Side-chain changes in a minibinder against an RTX toxin-activating lysine-acyltransferase

The target is a bacterial RTX toxin-activating lysine-acyltransferase.

Target sequence: MTHKNNGDTGASPFTHDAPEGAVRSVSQVFGEVVWLMSQSPLHKNFFIADLEWMIMVPVMLKQFRMFYDQDKPIGCAFWGTVSDEVEERLKSGNAKLKPQDWKSGDNLWCIEVIAPFGGHEAMLQDLKENVFAEREISYLWNEDGKGVVKSV

Starting minibinder, 91 residues: DEELKEIFKKQLKKLLGLTDEEVDEVFENIPEEELREVFSAFIKVASGADPEDAEELFALFMILLVYDVDEEFGMEVLARWWKEREEREKQ

The two are predicted to dock like this:
């Protein structure tokens, strides 16, 4: 979410968590997400410790959505329902969450979108429409090196 | 494969401290194909990592494997892992 990207705003190149008939274990999802991070200039330099708070926790809580083009993972998004205290930290630009923060309250935030091939806006819209019944979703995005709070 | 299964069993005990009984219960319920998929996924992401980073990454994959079998136990193992790692980082 920290990359300023004017990605394609046309029709979504994807629609679901996985191809029909495909079953993904939590370990397989984790591996696919780490692979996506390796393809992303914004994420390829993260430390292993960052995988735990950013990826592993939301995957285990099932607070994630994978996006595919046929059988290839092309993106993923992670969300939390956070307390007012956690929300204030996010608004200040601190997106690092403790494990208990991910489900600490009622404020809906998309914490990270990993979209190395573009499409992060379509992925956020997919979350709003297909996971959260048109609920407003807050998120941070990078504007010239500065985190800006936005919503969809 | 039985050889892959034995590797995973040894690593679960070594890295996560599971007992023989806990390991046997985990592996009683895992499809062989899932073991292959987990190992393949690990190899893809661990390529090029130094040995210490690769070992830590493998521990994470093993915690998730336990979680796939038994969510409550997986969360317990993960909680132990987090506390041990935080204590090391404070030193």
């Amino acid at each position: 979410m920290t990359h300023k990207n004017n990605g394609d705003t046309g029709a979504s190149p994807f629609t679901h968590d996985a191809p029909e008939g495909a079953v993904r274990s939590v370990s397989q999802v984790f591996g696919e997400v780490v692979w996506l991070m390796s393809q992303s200039p914004l994420h390829k330099n993260f430390f292993i410790a960052d995988l735990e708070w950013m990826i592993m926790v939301p995957v285990m809580l099932k607070q994630f959505r994978m996006f595919y083009d046929q059988d290839k993972p092309i993106g993923c998004a992670f969300w939390g329902t956070v307390s007012d205290e956690v929300e204030e930290r996010l608004k200040s630009g601190n997106a690092k969450l403790k494990p208990q923060d991910w489900k600490s309250g009622d404020n809906l935030w998309c914490i990270e979108v990993i979209a190395p091939f573009g499409g992060h806006e379509a992925m956020l819209q997919d979350l709003k429409e297909n996971v959260f019944a048109e609920r407003e979703i807050s998120y941070l995005w990078n504007e010239d090196g500065k985190g800006v709070v936005k919503s969809v | 494969d039985e050889e892959l299964k034995e590797i995973f069993k040894k690593q679960l005990k070594k890295l996560l401290g599971l007992t023989d009984e806990e390991v046997d219960e985990v592996f009683e319920n895992i499809p062989e194909e899932e073991l292959r998929e987990v190992f393949s996924a690990f190899i893809k992401v661990a390529s090029g990592a130094d040995p210490e980073d690769a070992e830590e990454l493998f521990a994470l994959f093993m915690i998730l494997l336990v979680y796939d079998v038994d969510e409550e136990f997986g969360m317990e193992v993960l909680a132990r892992w987090w506390k041990e790692r935080e204590e090391r980082e404070k030193q």

None of these binders has been made or tested, so every structure and binding effect here is a prediction.

If the starting binder is given L78F, it will likely bind the target far better. On binder helix 5, L78 touches only target M60, whereas the phenylalanine lies against target E52, M56, V57 and M60. The larger ring probably covers a mostly hydrophobic patch that leucine leaves partly open. Elsewhere, binder L57 picks up target I48 and binder W82 picks up target W53, while binder L65 loses a backbone hydrogen bond to target S27. This variant becomes the working design, the base for further changes.

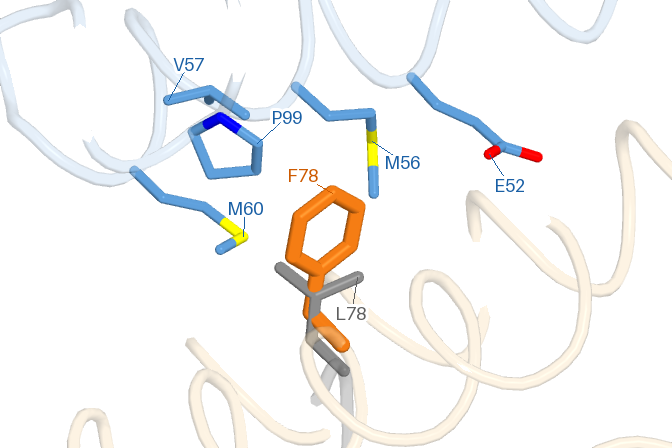
L78F with target E52, M56, V57, M60 and P99, showing the old side chain in gray, the new one in orange and the target residues in blue. Each close-up shows one of several predicted models, with close polar atoms joined by dashes; the text counts only contacts that most of the models share.

Swapped into the working design, A79L leaves predicted binding about the same. Binder A79, also on helix 5, has no stable contact with the target, and leucine extends far enough to meet target P99. That added nonpolar contact appears too peripheral to matter, and the alanine stays.

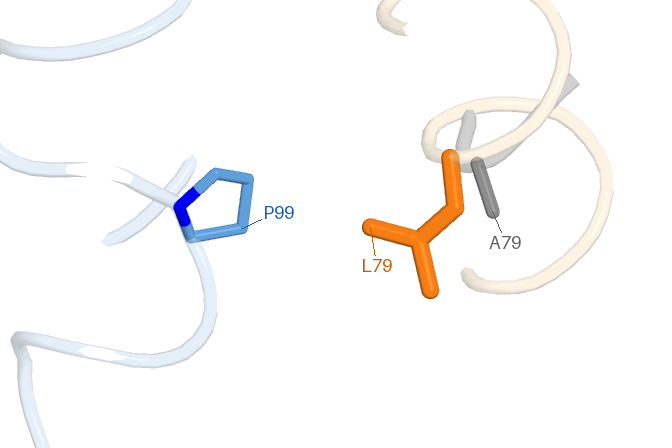
A79L beside target P99.

The calculations indicate that L57Q strongly disfavors complex formation. Binder L57, on helix 4, rests against target I48. With glutamine there is no reliable model of the complex, so its contacts are unknown. A plausible reading is that a polar amide is a poor partner for the isoleucine and costs too much to take out of water. The working design keeps L57.

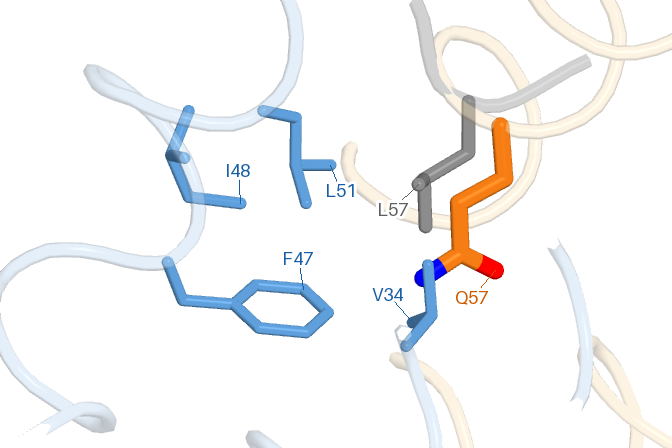
L57Q with target V34, F47, I48 and L51.

A quick look at F61D suggests that it hurts predicted binding badly. The ring of binder F61, on helix 4, lies over target S27, F30 and G31, where the glycine leaves room for a broad side chain to approach the helix. The aspartate variant cannot be placed on the target with confidence. Losing the ring and bringing a charge to a largely nonpolar surface could both contribute, and the change is dropped.

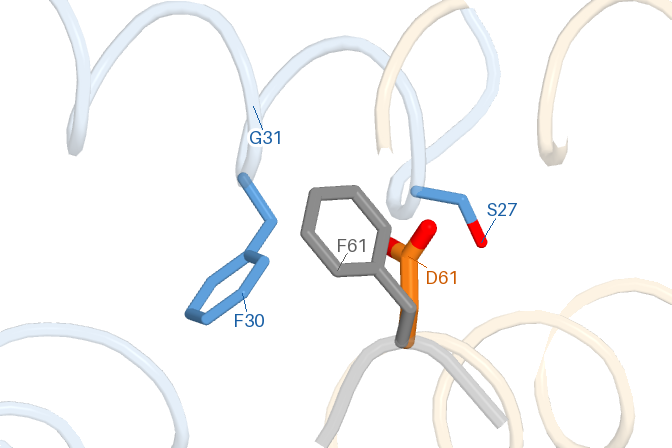
F61D with target S27, F30 and G31.

Once I63F is made, the binder is expected to grip the target far more loosely than the working design does. Binder I63, on helix 4, contacts target M56, and the phenylalanine variant yields no trustworthy binding arrangement. Both side chains are hydrophobic, so size or shape is the likelier problem, perhaps because binder F78 already occupies space beside the same methionine. The isoleucine is retained.

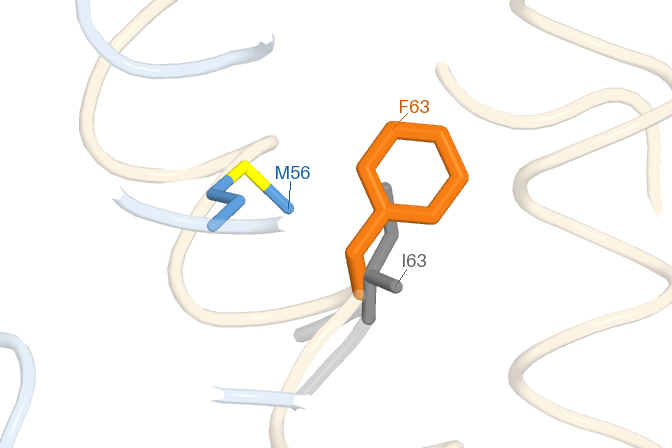
I63F beside target M56.

It would seem that E25Y leaves predicted affinity higher. The position is on binder helix 2, and neither glutamate nor tyrosine makes lasting contact with the target. The only new interface feature is that binder E56 sits near target E52, a pairing of like charges that would not be expected to help. The contacts do not explain the gain, but E25Y joins L78F in the working design.

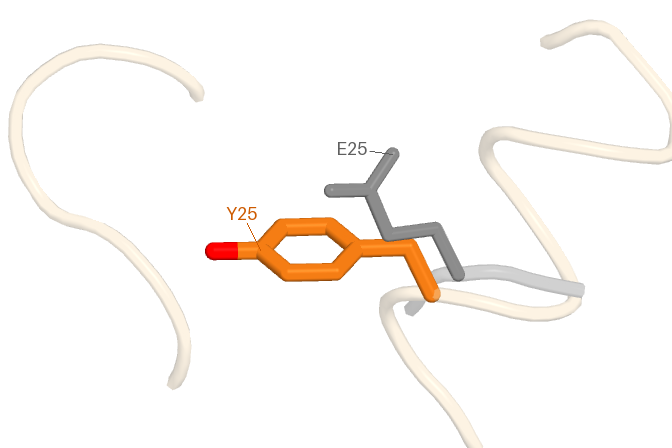
E25Y, with no target residue near enough to be drawn.

If the binder is given V45H, it will likely bind the target worse. On binder helix 3, V45 touches target G31 and V34. Histidine keeps both, adds target W35 and forms a hydrogen bond to the backbone of target G31, while binder L57 gains target F30. The extra contacts may fail to repay the cost of fitting a larger, polar ring where a compact hydrophobic group sat. The valine stays.

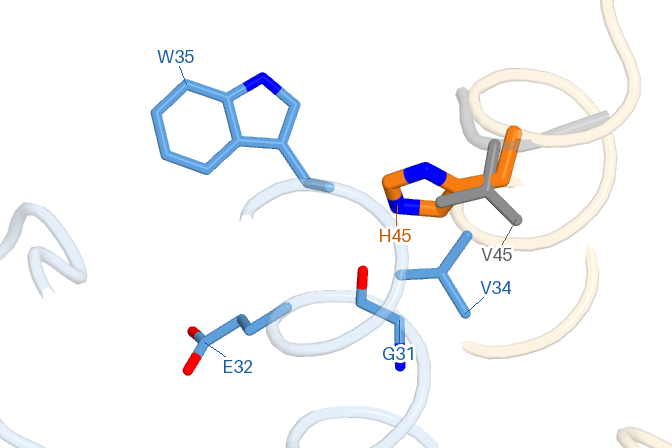
V45H with target G31, E32, V34 and W35.

Introduced into the working design, Y67F makes little difference to modelled binding. Binder Y67, on helix 4, lies against target V26 and M60 and donates a hydrogen bond to the backbone of that methionine. Phenylalanine gives up the bond, keeps both nonpolar contacts and also touches target K62. The ring therefore seems to matter more than the hydroxyl, though the new contact could be offsetting a loss. The change is not carried forward.

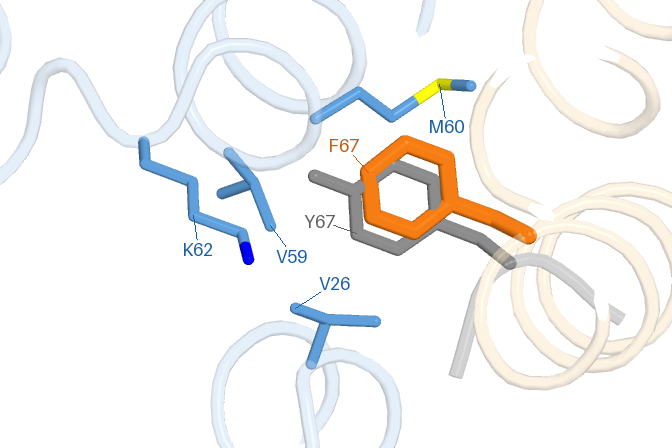
Y67F with target V26, V59, M60 and K62.

By calculation, E71R disfavors complex formation. Binder E71, on helix 5, forms a salt bridge with target K62, whereas arginine finds no regular partner on the target. Binder L57 gains target F30, but this does not compensate. The likely cause is the exchange of an attractive charge pair for a positive charge near the lysine, and the glutamate is kept.

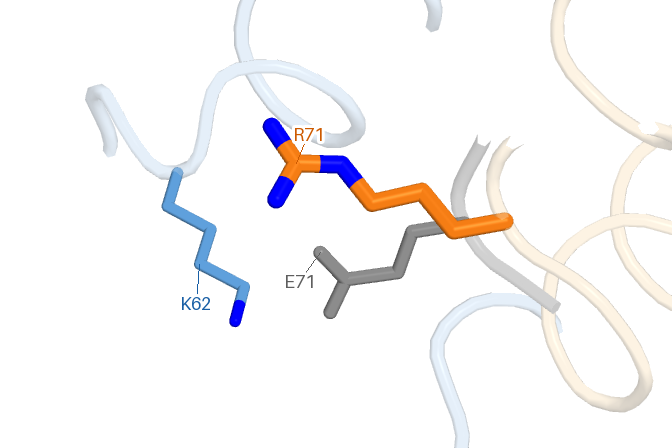
E71R beside target K62.

On a quick assessment, L64I seems to hurt predicted binding severely. Binder L64, on helix 4, meets target V26, S27, F30 and M56, and isoleucine meets the same residues, so the contacts alone do not account for the drop. One possibility is that isoleucine, which branches next to the backbone, puts bulk where the helices need to approach closely. The change is set aside.

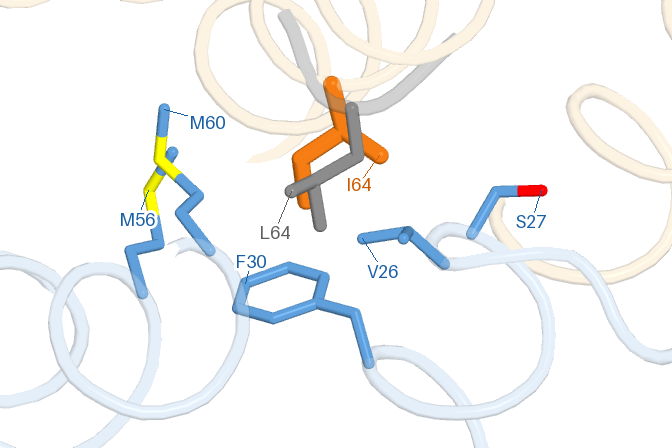
L64I with target V26, S27, F30, M56 and M60.

With L57D in place, the binder is predicted to hold the target much more loosely than the working design does. Binder L57 leans on target I48, and with aspartate the complex has no dependable predicted geometry. Since neutral glutamine also fares badly here, loss of the hydrophobic side chain is a better common explanation than charge alone. The leucine remains.

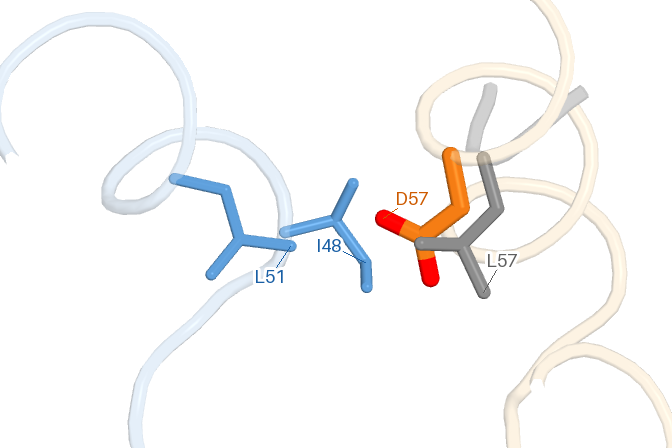
L57D laid onto the earlier design's pose, with target I48 and L51.

E37S would seem to leave computed affinity about where it was. Binder E37, on helix 3, has no persistent target contact, while serine makes a hydrogen bond to target Q28. Such a bond may be worth little more than the bonds to water that it replaces. The working design is unchanged.

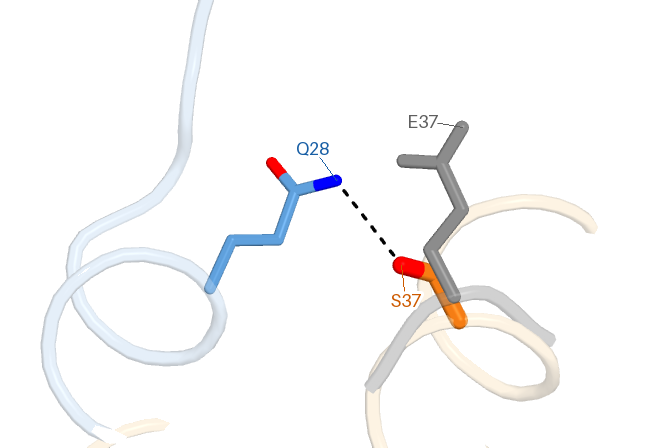
E37S beside target Q28.

Given F61L, the binder will likely bind the target less well. In the current working design, binder F61 touches target S27 and F30, and leucine retains only the latter. Binder L57 also gains target F30, without making up the difference. Together with the larger loss for F61D, this suggests that a nonpolar side chain does part of the job and the broad aromatic face does the rest. The phenylalanine is kept.

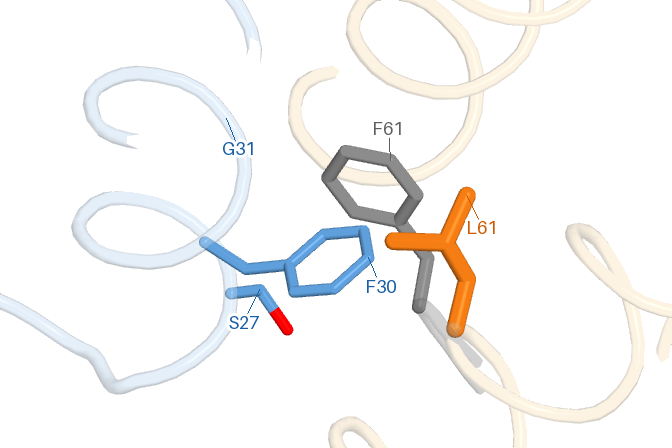
F61L with target S27, F30 and G31.

Swapped into the working design, A49L boosts predicted binding. The position lies in a binder loop, and neither alanine nor leucine holds a consistent target contact in this comparison. Elsewhere, binder L57 gains target F30, and binder E56 is no longer close to the like charge of target E52. These shifts might help, but the first also appears in variants that fare worse, so the cause is uncertain. A49L is carried forward with L78F and E25Y.

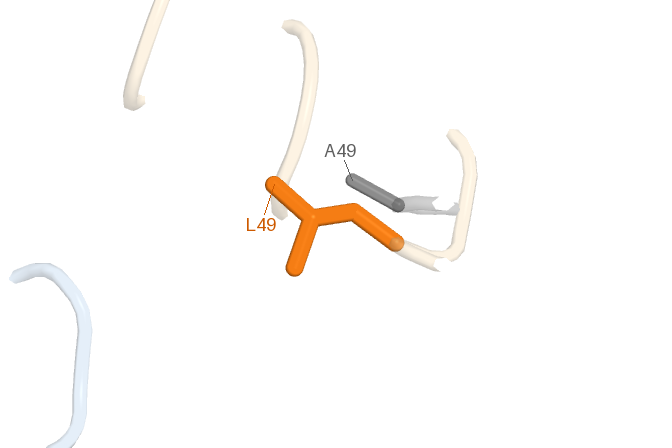
A49L, with no target residue close enough to be drawn.

The calculations indicate that L64A favors complex formation. Binder L64 now touches target V26, S27, F30, M56 and M60, and alanine keeps only V26 and S27. Around it, binder E34 gains a hydrogen bond to target S27, binder L57 reaches target V34 and binder D68 meets target S25. Binder V45 loses target W35, and binder L60 loses target M56. The small side chain may let helix 4 settle more comfortably, which would fit the poor result for isoleucine if room near the backbone is limited. L64A enters the working design.

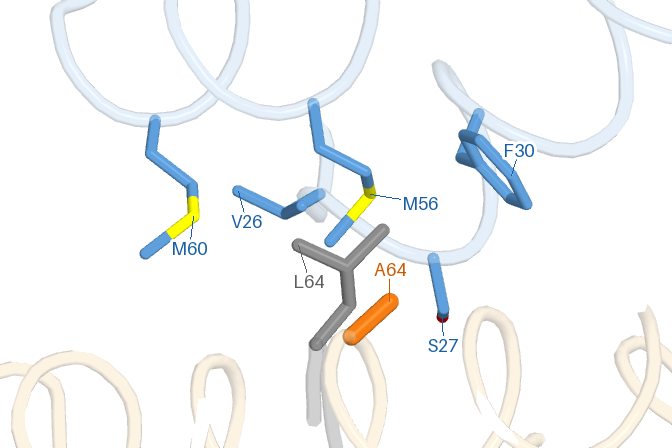
L64A with target V26, S27, F30, M56 and M60.

The best design overall is E25Y/A49L/L64A/L78F. It is predicted to bind far better than the starting binder, and its interface is modelled with confidence.

Final sequence: DEELKEIFKKQLKKLLGLTDEEVDYVFENIPEEELREVFSAFIKVASGLDPEDAEELFALFMIALVYDVDEEFGMEVFARWWKEREEREKQ

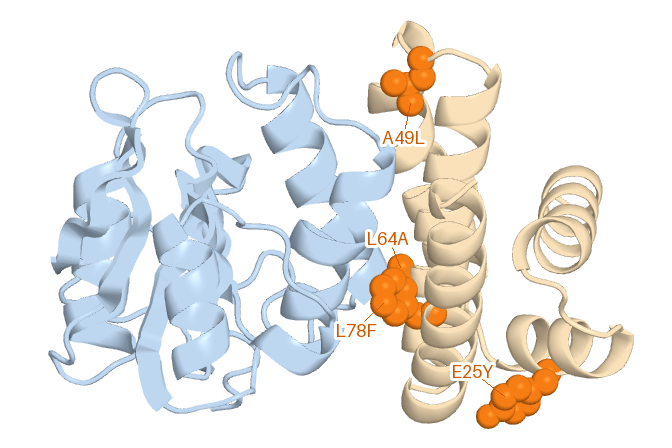
The whole final complex, with the target in pale blue, the binder in pale orange and the side chains that differ from the start as orange spheres.

The predictions favor a binder whose helices 4 and 5 cover the hydrophobic surface formed by target V26, F30, V34, I48, M56, V57 and M60, with side chains sized to each site. On the binder, that means aromatic rings at 61 and 78, leucine at 57, isoleucine at 63, a small alanine at 64 and either tyrosine or phenylalanine at 67, supported by a compact valine at 45 on helix 3. Binder Y25 and L49 are also favored for less clear reasons, although L49 does touch target I48 in the final model.

Among the polar contacts, the predictions favor an acidic residue at binder 71, opposite target K62. The final model also pairs binder W81 and R85 with target E52, and binder E34 and D68 with target S27, though no variant changes those positions. The changes to avoid on the binder are polar or charged side chains at 45, 57 and 61, a smaller aliphatic one at 61, a bulky ring at 63, isoleucine at 64 and a positive charge at 71. An added contact, as at binder 37 or 79, is not enough by itself to improve predicted binding.